# Interface replacements in a minibinder against a Rhodobacterales phasin

A helical phenylalanine near the N-terminus offers a large aromatic face on this target, a phasin domain-containing protein from Rhodobacterales.

Target sequence: MTKQTQNFDTILRDAMNAFPVNTEAFEDTFKRNAELTEKLSDIVTDAAGRSTELSTDFTRKTLERMGDLTKSKSEPADYAQGVADFSSAQAQAAFDMMNSFAEIAKETQKATVDAMMDAGRAHGTQAAQTAKKTTQRATKTANDAAKATASAA

Starting 65-residue binder: SYRRVLRQLRREARRLRRRVARSGSPFLSMLIIRAEALLDVAEEDPDDPEAVFGALFTLQRIANH

Here is the predicted structure of the unmutated complex.
């Protein structure tokens, strides 16, 4: 048993002593927390899988284009055209991949917000406060990261 | 005793936040933000045990990950 696990056992005991807790409310809270955690895990896993597939597809197609580029040609001008075609196709593929990553990020953000809002709807007023504080903390984290980057520059 | 529980959870959250930041895990980052938001709710509504237990369970999951 780790030191952190024992700390949480002590905190749990203290929390149970601080509230006249019925078993049903405790179990409902545990179940709802586990369900949200599983949903967030699914969202992140889906995004990671889609991102990996996108990178793999880009790499594979790049290798295919490189193979095409090295094929024997009849005239020196054909080699120059091949380089131009490769560069154009590569630029288009990079642009398409960047747009696809942006779409994955957008959909992941929407799914995360939807999951937290759905979990919050079951709790009414608590849901609204949790969503507000989650947004506030996410914004603060982003601002702190931006300030750190600006200072390093 | 309630305030003691919140202080203990805030201390664990600070410890785990540093570990989460080093991990680079987007999943753990989402969980730590949720846990801290629940602690903020718990501080404003001390009669609602769901926020306190929600934060506790979320932090425990981060710690065991």
């Amino acid at each position: 048993m780790t030191k952190q696990t024992q700390n949480f056992d002590t905190i749990l005991r203290d929390a149970m002593n601080a509230f006249p807790v019925n078993t049903e409310a405790f179990e409902d809270t545990f179940k709802r927390n586990a369900e949200l955690t599983e949903k967030l895990s699914d969202i992140v896993t889906d995004a990671a899988g889609r991102s990996t597939e996108l990178s793999t597809d880009f790499t594979r197609k790049t290798l295919e284009r490189m193979g095409d580029l090295t094929k024997s040609k009849s005239e020196p001008a054909d080699y120059a055209q091949g380089v131009a075609d490769f560069s154009s196709a590569q630029a288009q593929a990079a642009f398409d991949m960047m747009n696809s990553f942006a779409e994955i990020a957008k959909e992941t953000q929407k799914a995360t917000v939807d999951a937290m809002m759905d979990a919050g709807r079951a709790h009414g007023t608590q849901a609204a406060q949790t969503a507000k504080k989650t947004t506030q903390r996410a914004t603060k984290t982003a601002n702190d990261a931006a300030k750190a980057t600006a200072s390093a520059a | 005793s309630y305030r003691r529980v919140l202080r203990q959870l805030r201390r664990e959250a600070r410890r785990l936040r540093r570990r989460v930041a080093r991990s680079g895990s987007p999943f753990l980052s989402m969980l730590i933000i949720r846990a801290e938001a629940l602690l903020d709710v718990a501080e404003e509504d001390p009669d609602d045990p769901e926020a306190v237990f929600g934060a506790l369970f979320t932090l425990q999951r981060i710690a065991n990950h």

All structures were modelled, and every effect on binding came from a calculated interface score rather than an experiment. Each mutant was compared with the template, the best design up to that point. Replacements always refer to the binder.

## p.Leu56Met

Leu56, in helix 3, had no assignable contacts because the starting binder could not be placed reliably. Predicted binding was essentially unchanged with methionine. The placement remained uncertain, and the template stayed.

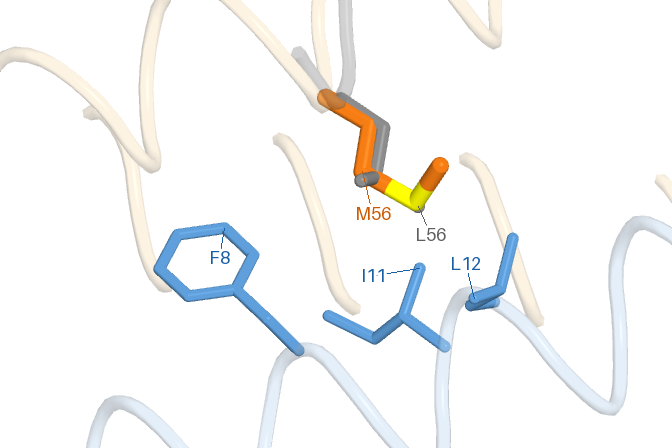
p.Leu56Met near target Phe8, Ile11 and Leu12, with the old side chain gray, the new one orange and target residues blue. Each close-up shows one of several predicted models, with close polar atoms joined by dashes; some don't hold up in repeat predictions, and the text doesn't count them.

## p.Arg19Glu/p.Leu56Tyr

Neither Arg19, in helix 1, nor Leu56 had defined partners. This mutant was about level by the score and was not kept. Tyr56 lay against target Phe8 and Leu12 and hydrogen-bonded to the Phe8 backbone, while Glu19 made no consistent contact. Why this brought no gain was unclear.

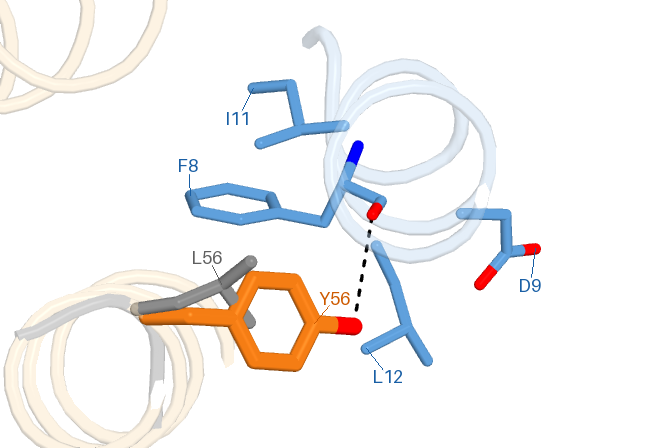
p.Leu56Tyr with target Phe8, Asp9, Ile11 and Leu12.

## p.Asp40Asn/p.Gln60Ala

Asp40 in helix 2 and Gln60 in helix 3 likewise lacked known contacts. Predicted binding improved, making this mutant the template. Ala60 rested on target Phe8, whereas Asn40 only grazed target Gln126. A small nonpolar side chain may have let helix 3 approach the ring, although neither replacement was tested alone.

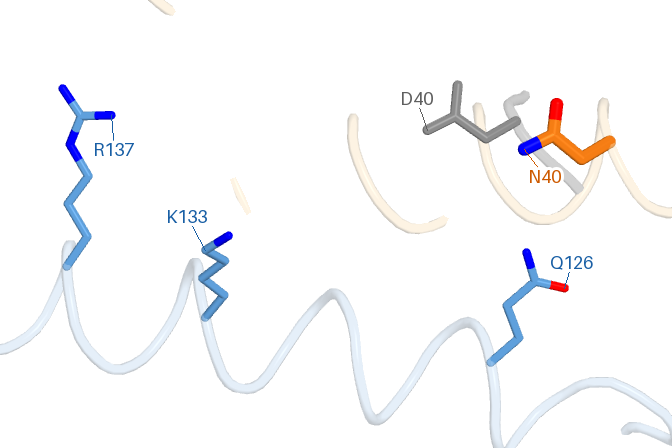
p.Asp40Asn with target Gln126, Lys133 and Arg137.

## p.Glu12Met/p.Phe53Tyr

Glu12, in helix 1, hydrogen-bonded to target Gln4 and touched Phe8; Phe53, in helix 3, nestled among target Leu12, Ala15, Met16 and Phe26. The calculation strongly disfavored the pair, and the binding mode became uncertain. Burying a hydroxyl or losing the hydrogen bond could have been responsible.

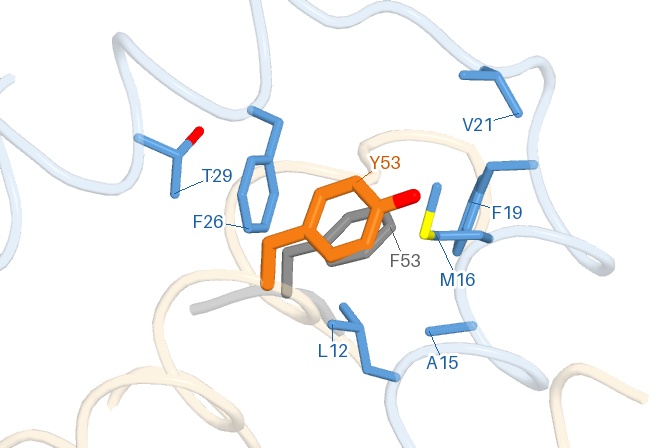
p.Phe53Tyr among target Leu12, Ala15, Met16 and Phe26.

## p.Leu31Met/p.Leu56Ala

Leu31, in helix 2, met target Thr37, and Leu56 covered target Ile11 and Leu12. The mutant was inferior by the score, with no dependable placement. Alanine probably left hydrophobic surface uncovered, though the flexible methionine may have contributed.

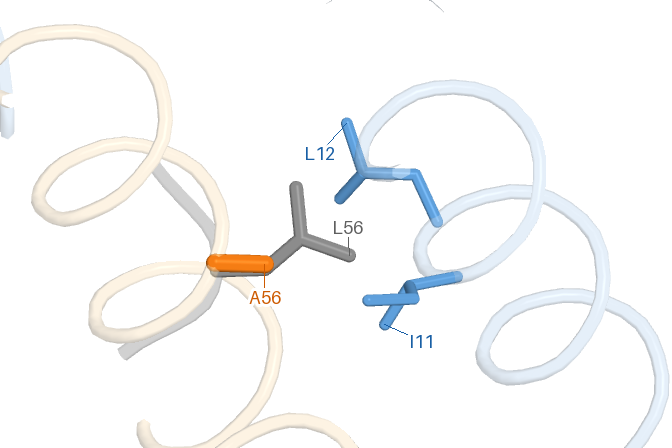
p.Leu56Ala with target Ile11 and Leu12.

## p.Pro26Phe/p.Phe57His

Pro26, in helix 2, brushed target Val44, while Phe57, in helix 3, sat against target Phe26, Thr29, Phe30 and Asn33. These replacements were predicted to destabilize the complex greatly. No reliable arrangement emerged; histidine may have been too polar for its aromatic neighbors, or Phe26 of the binder too bulky.

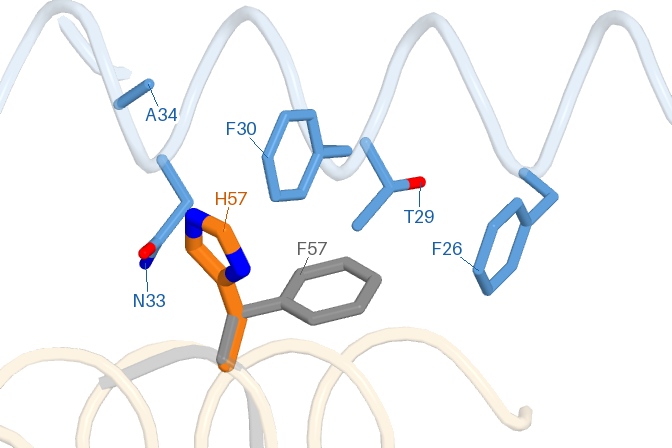
p.Phe57His overlaid on the template's pose, near target Phe26, Thr29, Phe30 and Asn33.

## p.Phe27Ile/p.Leu59His

Phe27, in helix 2, spanned target Thr37, Leu40 and Ser41, and Leu59, in helix 3, leaned on target Phe8. Predicted binding fell sharply, and the docking became ambiguous. Shrinking one hydrophobic contact and making another polar could both have cost packing.

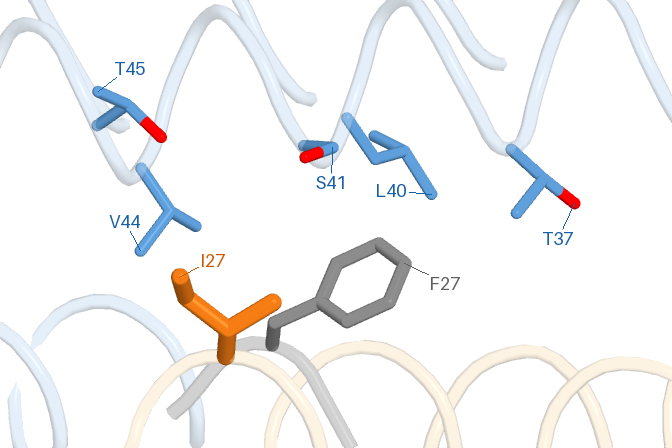
p.Phe27Ile overlaid on the template's pose, near target Thr37, Leu40 and Ser41.

## p.Arg15Leu/p.Phe57Trp

Arg15, in helix 1, hydrogen-bonded to target Gln4, and Phe57 adjoined the target's Phe26 and Phe30. The combination was expected to hurt binding, and its contacts could not be assigned. Leucine could not supply that bond, and tryptophan may have overfilled the site.

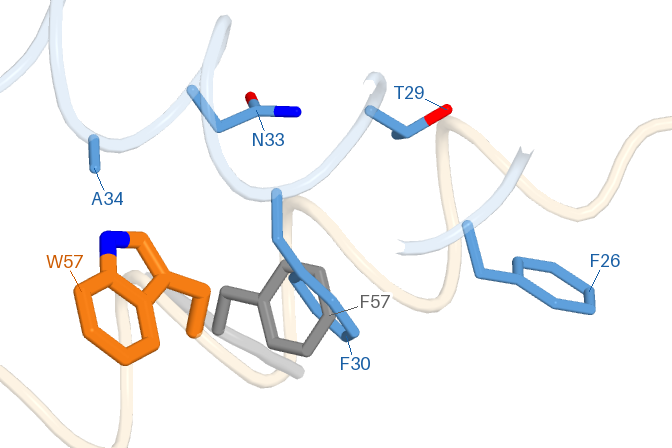
p.Phe57Trp with target Phe26, Thr29, Phe30 and Asn33.

## p.Tyr2Phe/p.Phe27Gly

Tyr2, in helix 1, touched target loop residue Phe19; Phe27 covered the patch around target Leu40. This mutant was far inferior by the score and had no settled orientation. Glycine seemed the likelier cause, since it removes the whole ring and favors helices poorly.

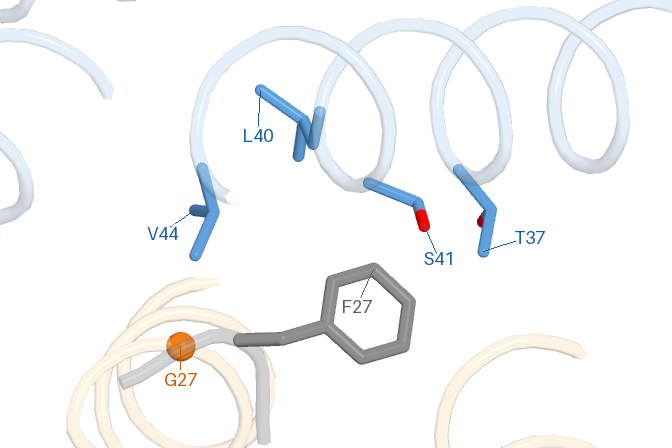
p.Phe27Gly overlaid on the template's pose, near target Thr37, Leu40 and Ser41.

## p.Gln8Ile/p.Phe57Tyr

Gln8, in helix 1, contacted target Ile11, while Phe57 lay beside target Phe26 and Phe30. Predicted binding was greatly reduced, leaving the geometry uncertain. Every substitute for Phe57 had now fared worse, suggesting a close fit to phenylalanine, but each had come with another replacement.

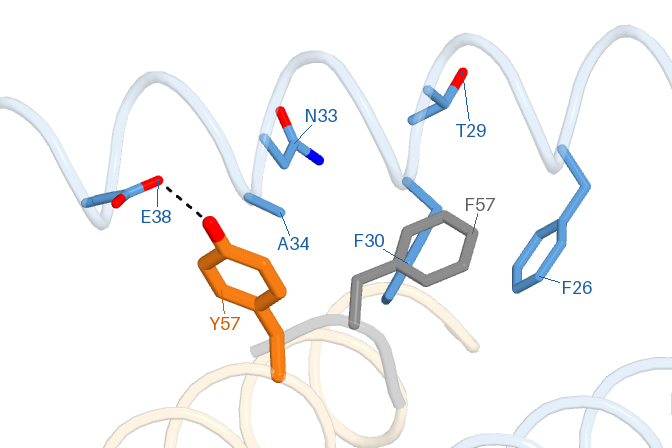
p.Phe57Tyr with target Phe26, Thr29, Phe30 and Asn33.

## p.Glu12Phe/p.Arg34Ala

Glu12 engaged target Gln4 and Phe8. Arg34, in helix 2, lay along target Leu36, close to the like-charged target Arg121. The calculation heavily disfavored this mutant and could not place it reliably. Lost hydrogen bonding or packing may have outweighed any relief of repulsion.

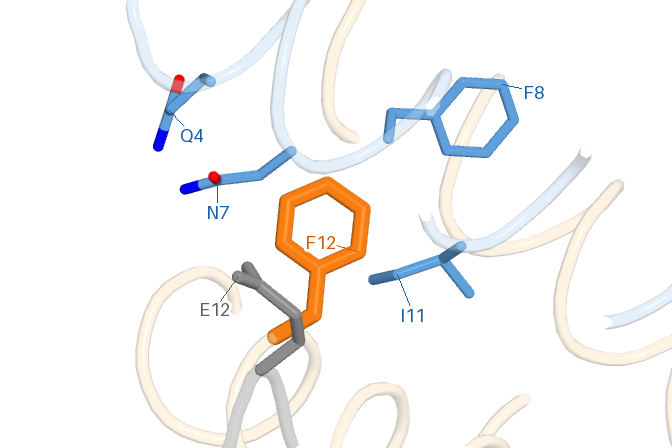
p.Glu12Phe with target Gln4, Asn7, Phe8 and Ile11.

## p.Gln8Arg

Gln8 rested against target Ile11. With arginine, predicted binding was about the same, so the template stayed. Arg8 kept that contact, adding a hydrogen bond to target Thr10 and a salt bridge to Asp14. Such bonds may gain little when competing with water.

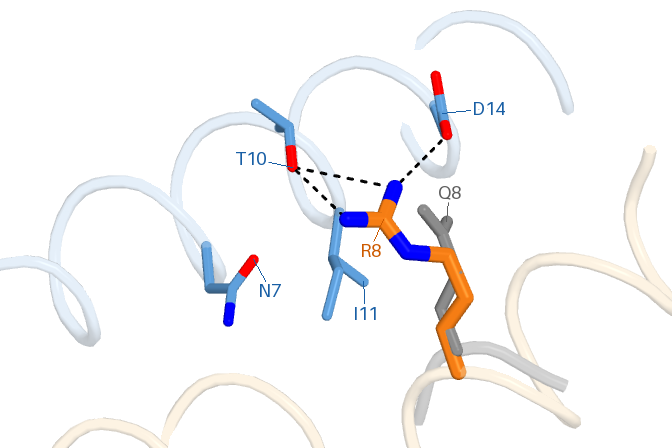
p.Gln8Arg with target Thr10, Ile11 and Asp14.

## p.Arg15Ser/p.Leu31Ser

Arg15 reached target Gln4, and Leu31 touched target Thr37. The two serines were expected to hurt binding severely. The model gave no trustworthy contacts, but serine was presumably too short to replace either interaction.

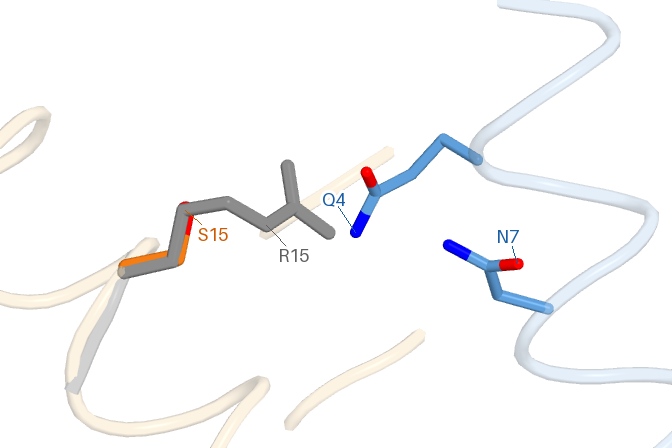
p.Arg15Ser overlaid on the template's pose, near target Gln4 and Asn7.

## p.Gly54Asn

Gly54, in helix 3, made only glancing contact with target Asn33. Asparagine was predicted to stabilize the complex and entered the template. Asn54 formed side-chain and backbone hydrogen bonds with target Asn33, so this isolated gain plausibly came from giving that amide a partner.

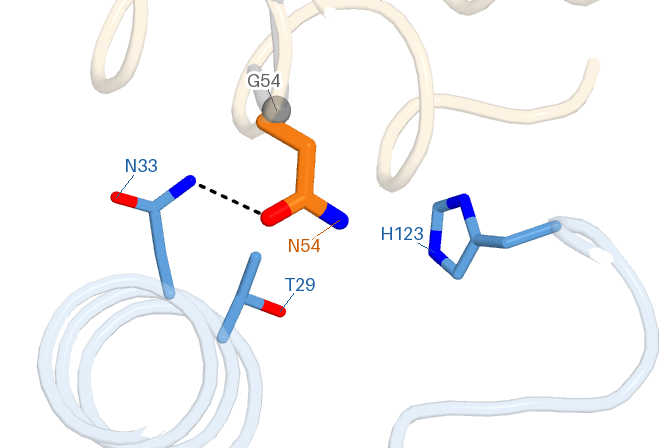
p.Gly54Asn with target Thr29, Asn33 and His123.

## p.Asn40Asp/p.Glu50Asp

Asn40 by now had no persistent partner, while Glu50, in helix 3, formed a salt bridge with target Arg32. The mutant was superior by the score and became the template.

The restored Asp40 touched target Lys133 and paired with Arg137. Asp50 kept the Arg32 bridge, hydrogen-bonded to target Thr29 and met His123. Binder Ile33 shifted from target Thr130 and Lys133 to Thr134 and Ala138, binder Met30 left target Thr134, and binder Arg10 came near the like-charged target Arg137. Either aspartate might explain the gain.

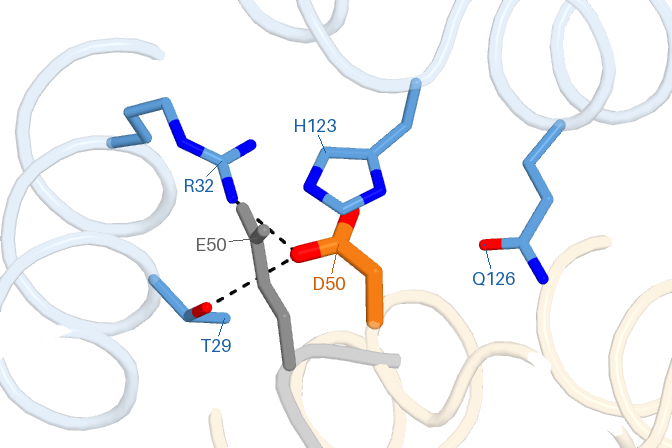
p.Glu50Asp with target Thr29, Arg32 and His123.

## p.Asp50Gln

Asp50 linked target Thr29, Arg32 and His123. Glutamine was strongly disfavored by the calculation, and the placement became unreliable. Because the similarly sized glutamate had been tolerated, losing the charge opposite target Arg32 was the likeliest explanation.

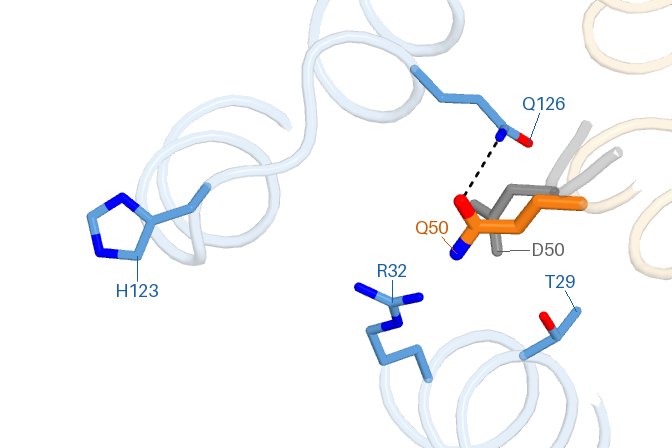
p.Asp50Gln with target Thr29, Arg32 and His123.

## p.Met30Leu/p.Ile33Glu

In helix 2, Met30 touched target Leu40 and Val44, and Ile33 lay against target Thr134, Arg137 and Ala138. Predicted binding improved, and both replacements were kept.

Leu30 contacted target Leu40 and Thr112. Glu33 still met target Arg137 and Ala138, adding a salt bridge to Arg137 and a hydrogen bond to Thr141. Binder Glu36 lost its own bridge to that arginine, while binder Asp48 gained contact with target His123. An acid probably suited this basic surface, but Leu30 may have shared the credit.

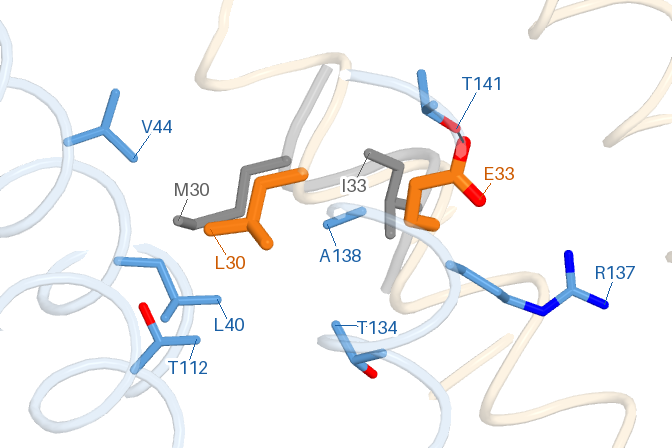
p.Met30Leu/p.Ile33Glu with target Leu40, Thr112, Arg137, Ala138 and Thr141.

## What the target asks of a binder

The best design carried p.Met30Leu/p.Ile33Glu/p.Glu50Asp/p.Gly54Asn/p.Gln60Ala. It was far superior to the start by the score, with a confidently modelled interface.

Final sequence: SYRRVLRQLRREARRLRRRVARSGSPFLSLLIERAEALLDVAEEDPDDPDAVFNALFTLARIANH

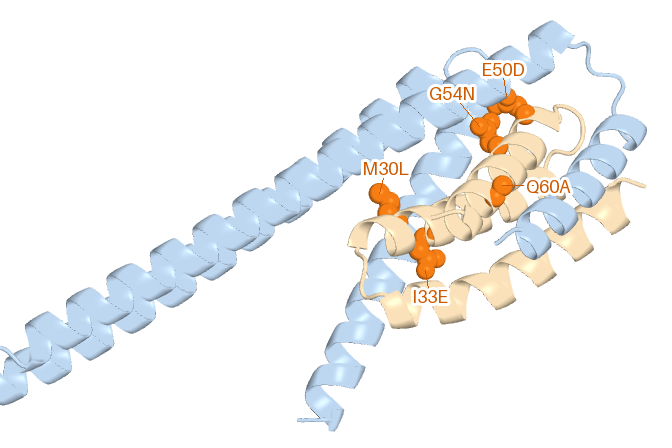
The final complex, with the target pale blue, the binder pale orange and side chains differing from the start as orange spheres.

The predictions favored a hydrophobic face on binder helix 3: Phe53 against target Leu12, Met16 and Phe26; Phe57 against target Phe26 and Phe30; Leu56 over target Ile11 and Leu12; and Leu59 and a small Ala60 at target Phe8. Binder Phe27, Leu30 and Leu31 extended the packing around target Thr37 and Leu40. Most of this evidence came from paired replacements.

The clearest single-position preferences were asparagine at binder position 54, facing target Asn33, and an acid at 50, facing target Arg32. Acids at binder positions 33 and 40 complemented target Arg137.

The calculations argued against neutralizing position 50 and, less directly, against shrinking the large hydrophobic residues, altering the binder's interface phenylalanines, or replacing Glu12 and Arg15 near target Gln4. An extra salt bridge from binder position 8 brought no predicted benefit.